The target was a bacterial HTH hxlR-type domain-containing protein.

Target sequence: MSSKENAAVSQLLALLEARYALRVLWALRDGHAQTFRLLQDSVGNITPNTLNTRIKEMREAGIVSHGGEGYSLTPTGQDLLRRLSDLQAFAVKWQLNQVKKTVPAPLEPAAPPPPEAPPAPR

Starting binder: SPSLSPDESIESFSEAFVPFARGWRRLVYGPEEAEPVDQAEEAKEERDEGNEPANRAMQRAVDAGLGDNEDLFEQLEEEAAAQ

Predicted complex (target, then binder):
């Protein structure tokens, strides 16, 4: 993999791992422009400085734009959110299949040693 | 049933994404290249969350209906940094 591809992946992961980043994208999901105040309220429990930083990062990345009616996703941002939503849907479906195969009990509190749920980072 | 609401699903996904992204970066680049990126992201979060004068001034501006004024926010950040 080229150095440019590695840098692009690293930059995308850094954008998405930032605290509240996915919640900001989610808050803008319906495509309507939102004022800063509405976005702050929709994300919840976020300071204005942190929200401002997330917005600046997403604007520099071409994910969010600021117009006269507020903040909204660009077409690139809409595509990114759709792909993230597909990943989330895959994860839910994958987890349900694991539960059906491995859990005979009606409900398990889950600190069991799930065989494959977490990757084995060692 | 155990199906999460849309808001609960995004919260759960958001909390899990950090270790995934950090693990992926270590896999692809190795720990020596990944660690400074992780540390820079953490330092940025601490600066933004810990800047109480900027947060108070910005929140007052938001409450006054001025939250979309990006020039004002840049000014408020500069004033907080100068103090």
């Amino acid at each position: 993999m080229s150095s440019k591809e590695n840098a692009a992946v690293s930059q995308l992961l850094a954008l998405l791992e930032a605290r509240y980043a996915l919640r900001v994208l989610w808050a803008l999901r319906d495509g309507h422009a939102q004022t800063f105040r509405l976005l702050q309220d929709s994300v919840g429990n976020i300071t204005p400085n942190t929200l401002n930083t997330r917005i600046k990062e997403m604007r520099e990345a071409g994910i969010v734009s600021h117009g006269g009616e507020g903040y909204s996703l660009t077409p690139t941002g809409q595509d990114l959110l759709r792909r993230l939503s597909d990943l989330q849907a895959f994860a839910v479906k994958w987890q349900l299949n694991q539960v059906k195969k491995t859990v005979p009990a009606p409900l398990e509190p889950a600190a069991p040693p799930p065989p494959e749920a977490p990757p084995a980072p060692r | 049933s155990p199906s999460l609401s849309p808001d609960e699903s995004i919260e759960s996904f958001s909390e899990a994404f950090v270790p995934f992204a950090r693990g992926w970066r270590r896999l692809v680049y190795g720990p020596e290249e990944a660690e400074p990126v992780d540390q820079a992201e953490e330092a940025k979060e601490e600066r933004d969350e810990g800047n109480e004068p900027a947060n108070r001034a910005m929140q007052r501006a938001v409450d006054a209906g001025l939250g979309d004024n990006e020039d004002l926010f840049e000014q408020l950040e500069e004033e907080a940094a100068a103090q």

All structures and effects on binding were computed with a model, and none was measured.

## Step 1: E49R+F73G

E49R+F73G was predicted to be deleterious relative to the starting binder, which remained the parent. Binder Glu49 had formed a salt bridge with target Arg19, and binder Phe73 had rested against target Phe36 and Asn52. The variant could not be placed reliably. Charge repulsion and lost aromatic packing were both plausible causes, but the pair did not separate them.

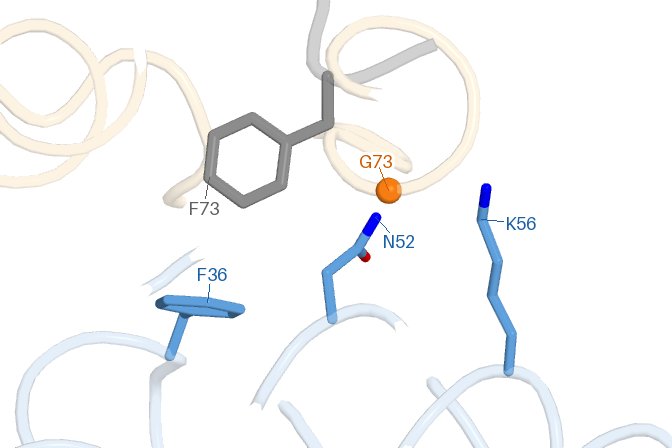
F73G laid onto the parent's pose near target Phe36, Asn52 and Lys56, with the old side chain gray, the new residue orange and target residues blue. Throughout, dashed lines are the polar contacts of just the one model drawn; only those that persist from model to model count as bonds in the text.

## Step 2: S3F+D48L

The calculation strongly favored S3F+D48L, which became the parent. In the binder's N-terminal loop, Phe3 reached target Leu96, whereas serine had lacked a stable partner. In helix 2, Leu48 kept the backbone hydrogen bond to target Asn49 and traded aspartate's hydrogen bond to target Thr53 for packing against Thr50 and Thr53.

Elsewhere, among other shifts, binder Trp24 gained contacts with target Asn6 and Ser10. Burying more nonpolar surface probably helped, though neither mutation could be credited alone.

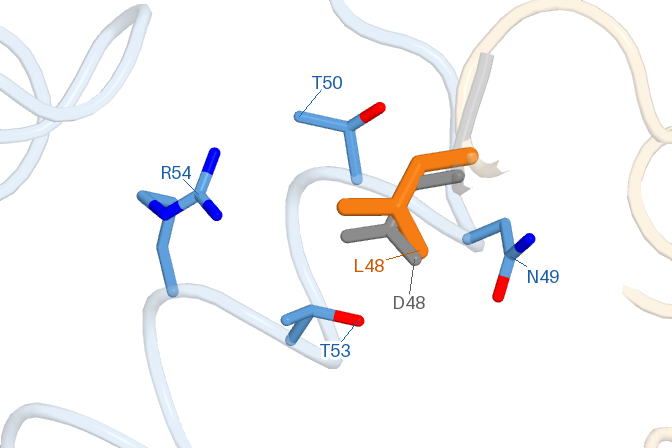
D48L with target Asn49, Thr50, Thr53 and Arg54.

## Step 3: E11A

E11A was predicted to be neutral, so the parent was kept. Glu11, in binder helix 1, had lain against target Arg23 and formed a salt bridge with it, while alanine made no lasting contact. The ion pair apparently contributed little, as is common where water competes for charged groups.

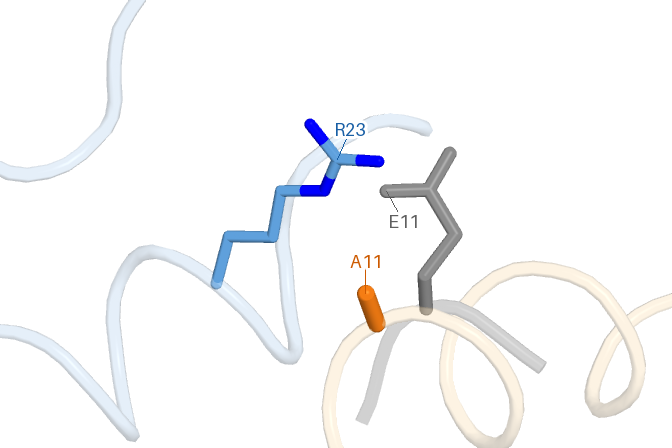
E11A beside target Arg23.

## Step 4: W24Q

The predicted effect of W24Q was strongly negative, and it was dropped. In binder helix 1, Trp24 had covered target Met1, Asn6, Val9, Ser10 and Leu13 and hydrogen-bonded to Ser10. Glutamine held none of these contacts. The binder shifted, losing its Glu11 salt bridge and some packing by Phe13 and Ser14. This suggested that the broad indole ring anchored the helix in a way a smaller, polar side chain could not.

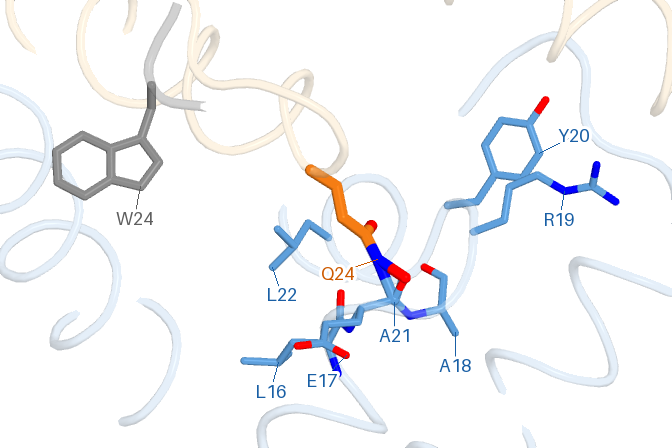
W24Q, with the parent laid onto the new pose, near target residues Leu16 through Leu22.

## Step 5: E11D

By the model, E11D left the binder about as likely to bind, and it was not retained. The shorter Asp11 still formed a salt bridge with target Arg23, and binder Asp7 and Ile10 picked up contacts with the same arginine. Together with E11A, this pointed to a tolerant position.

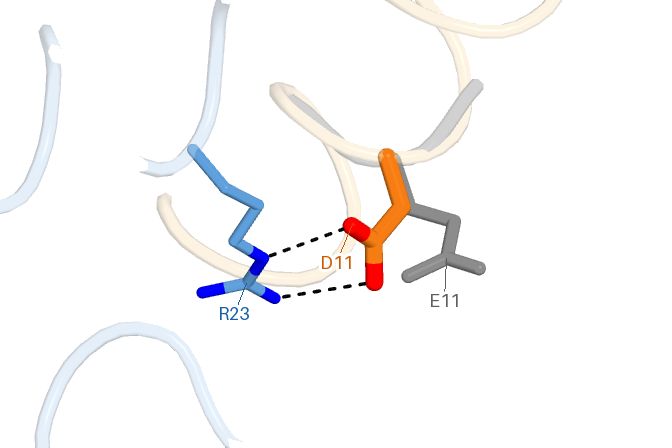
E11D beside target Arg23.

## Step 6: F20W

F20W was predicted to be harmless but no help, leaving the parent unchanged. Either ring at this helix 1 position lay against target Leu13. Nearby contacts were gained and lost, including the loss of binder Trp24's hydrogen bond to target Ser10. Phenylalanine seemed large enough for this spot.

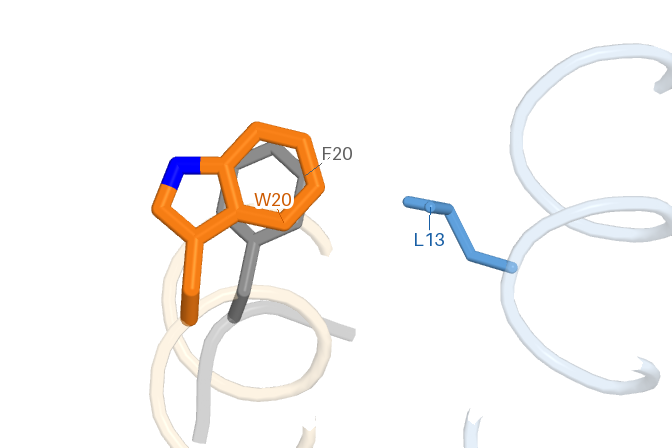
F20W next to target Leu13.

## Step 7: V18N+R25H

V18N+R25H, both in helix 1, was strongly disfavored by the calculation and was discarded. Binder Val18 had only grazed target Glu17, whereas binder Arg25 had formed a salt bridge with it. No dependable pose emerged for the variant. Histidine, shorter and mostly uncharged, would probably replace that arginine poorly, but V18N may have contributed too.

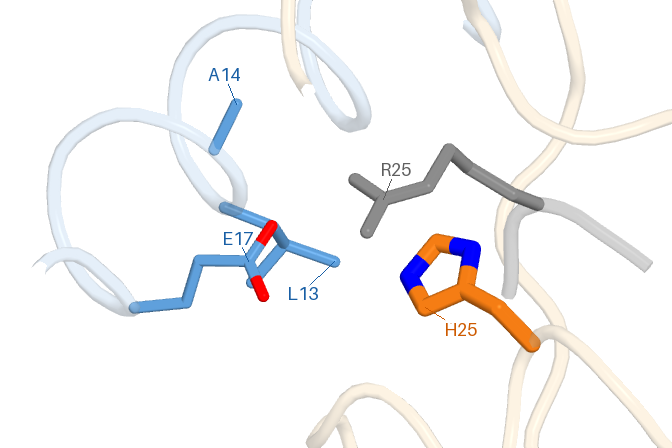
R25H laid onto the parent's pose, with target Leu13, Ala14 and Glu17.

## Step 8: V18N+N55T

With V18N+N55T, the binder was much less likely to bind, by the model, and the parent stood. Binder Asn18 had no persistent contact. In helix 3, Asn55 had hydrogen-bonded to target Thr47 and the backbone of target Asn49; threonine only packed against target Thr47 and Pro48, and the binder adopted a different pose. The missing hydrogen bonds were a possible cause, confounded by V18N.

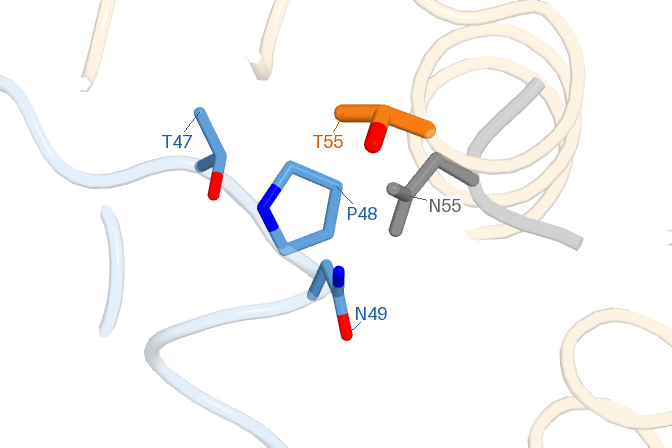
N55T with target Thr47, Pro48 and Asn49.

## Step 9: D68S

D68S was predicted to be harmful and was set aside. From the loop between binder helices 3 and 4, Asp68 had contacted target Thr35 and hydrogen-bonded to the backbone of target Phe36. Serine scarcely reached either residue, suggesting that the longer carboxylate was better placed to accept a bond from the backbone amide.

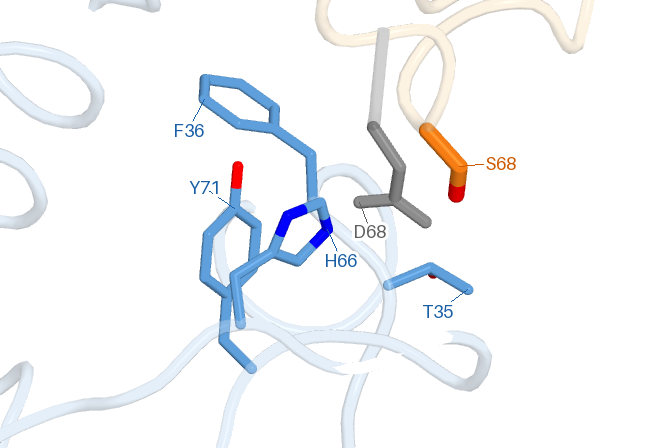
D68S with target Thr35, Phe36, His66 and Tyr71.

## Step 10: E49D+Q59F

E49D+Q59F had a large negative predicted effect and was not kept. In the parent, Glu49 of helix 2 paired with target Arg19, while Gln59 of helix 3 hydrogen-bonded to target Gln40 and touched Pro48. The variant's placement was uncertain. Aspartate may have fallen short of the arginine, and phenylalanine could not supply glutamine's hydrogen bond, but their shares remained unknown.

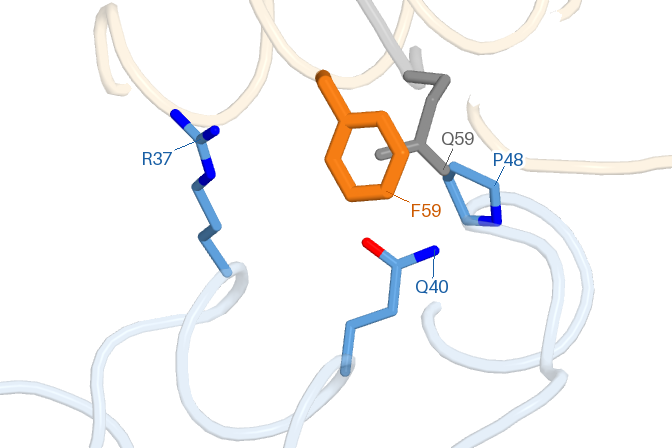
Q59F with target Arg37, Gln40 and Pro48.

## Step 11: N55I

The calculation disfavored N55I, so the parent was retained. Like threonine before it, binder Ile55 sat against target Thr47 and Pro48 without asparagine's hydrogen bonds. Helix 1 packing also changed, with binder Phe17 and Phe20 leaving target Leu13. This single mutation supported the inference that the site preferred a hydrogen-bonding amide to a branched side chain.

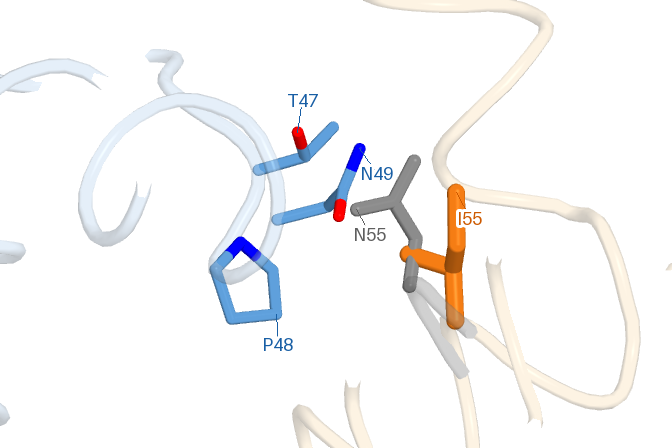
N55I with target Thr47, Pro48 and Asn49.

## Step 12: V18K+G67W

V18K+G67W was predicted to be highly deleterious and was dropped. Binder Val18 and loop residue Gly67 had only brushed target Glu17 and Phe36, respectively, and the variant had no trustworthy pose, so contacts did not explain the result. Tryptophan might have crowded the loop, or the loss of valine might have mattered.

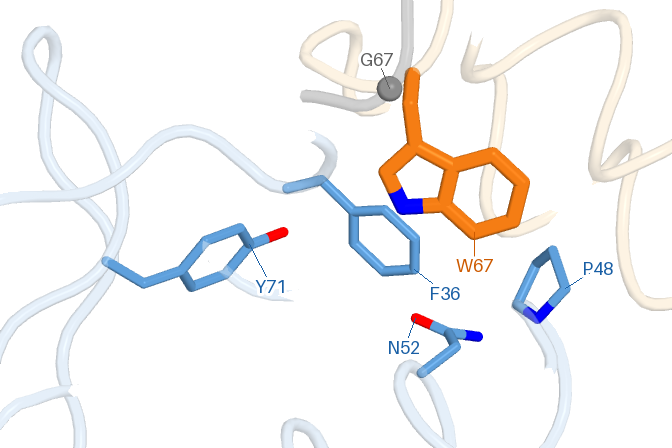
G67W with target Phe36, Pro48, Asn52 and Tyr71.

## Step 13: A54L

A54L was predicted to be beneficial and was carried forward. In binder helix 3, Ala54 had hardly reached target Asn49, whereas leucine packed against it. Binder Met58 also gained contact with target Asn52, while binder Trp24 lost contact with target Asn6. The larger side chain probably filled spare room, showing how even a polar target residue can offer a packing surface.

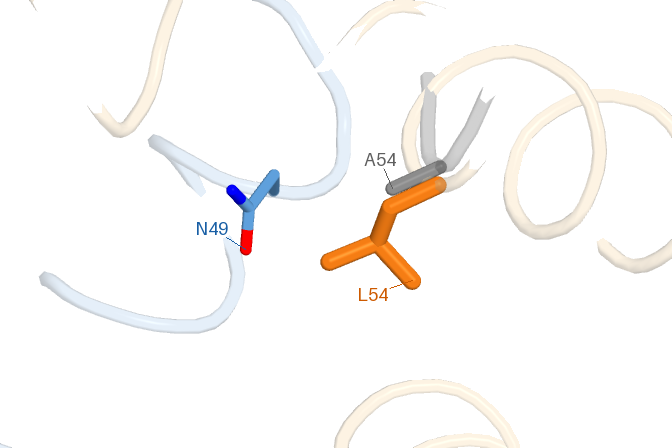
A54L beside target Asn49.

## Step 14: L27Q

The predicted effect of L27Q was positive, and this variant became the parent. Neither residue at this helix 1 position touched the target consistently. Binder Trp24 regained target Asn6 and lost Met1, which did not clearly account for the gain. A polar side chain may simply have suited a position outside the interface.

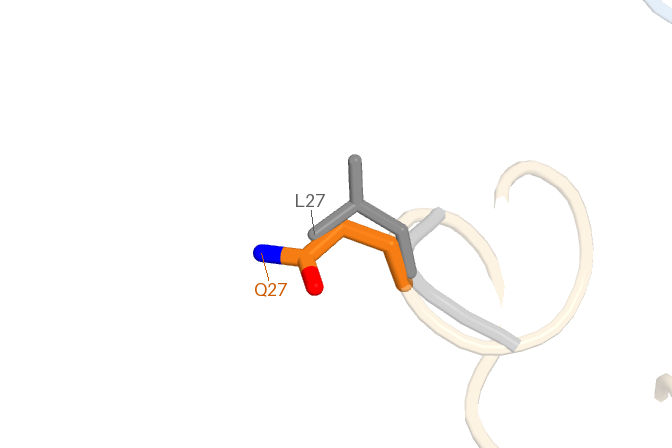
L27Q, with no target residue close enough to be drawn.

## Step 15: V62I

V62I came out neutral in the calculation and was not adopted. In binder helix 3, isoleucine preserved valine's contacts with target Phe36 and Arg37 and added Pro48, but binder Asn55 lost its hydrogen bond to target Thr47. These changes may have offset each other.

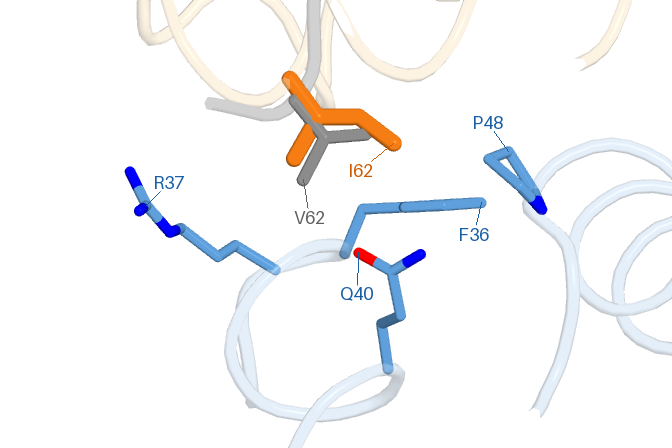
V62I with target Phe36, Arg37, Gln40 and Pro48.

## Step 16: R25Y+E70P

R25Y+E70P was predicted to be very harmful, and the parent stayed. Binder Tyr25 gave up the salt bridge to target Glu17, instead contacting target Val9, Ser10 and the Asn6 backbone. In helix 4, Glu70 had formed a salt bridge with target Arg59 and hydrogen bonds with target His66 and Tyr71; proline kept only the packing against His66. Lost polar contacts at either site, or helix distortion by proline, could have been responsible.

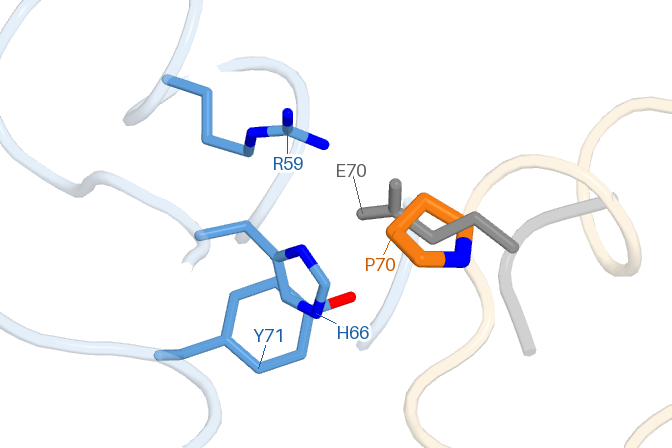
E70P with target Arg59, His66 and Tyr71.

## What the predictions favored

The best design carried S3F+L27Q+D48L+A54L and was, by the model, far more likely to bind than the start.

Final binder: SPFLSPDESIESFSEAFVPFARGWRRQVYGPEEAEPVDQAEEAKEERLEGNEPLNRAMQRAVDAGLGDNEDLFEQLEEEAAAQ

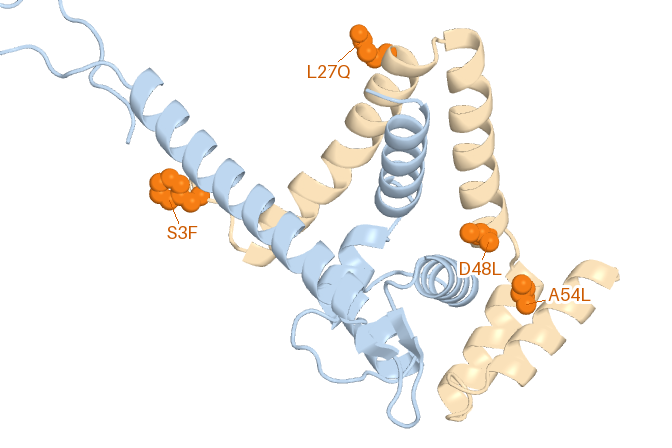
The final complex, with the target pale blue, the binder pale orange and side chains that differ from the start as orange spheres.

The predictions favored an aromatic face on binder helix 1. Trp24, against target Val9 and Leu13, was the best-supported anchor, and binder Phe13, Phe17 and Phe20 covered target leucines. Leucine was favored at binder position 54, beside target Asn49, as were Phe3 and Leu48 taken together. Glutamine was preferred to leucine at position 27, off the interface.

Where the target offered backbone groups, the model preferred binder Asn55 and Asp68 as hydrogen-bonding partners. Paired mutations gave less direct support for keeping binder Arg25, Glu49 and Glu70 opposite target Glu17, Arg19 and Arg59, and for keeping binder Val18, Gln59, Gly67 and Phe73. Binder positions 11, 20 and 62 tolerated the replacements tried.

Overall, the predictions favored extending nonpolar packing while preserving this polar network. They argued against replacing Trp24 with a smaller polar residue, trading the Asn55 amide for hydrophobic bulk, or shortening Asp68.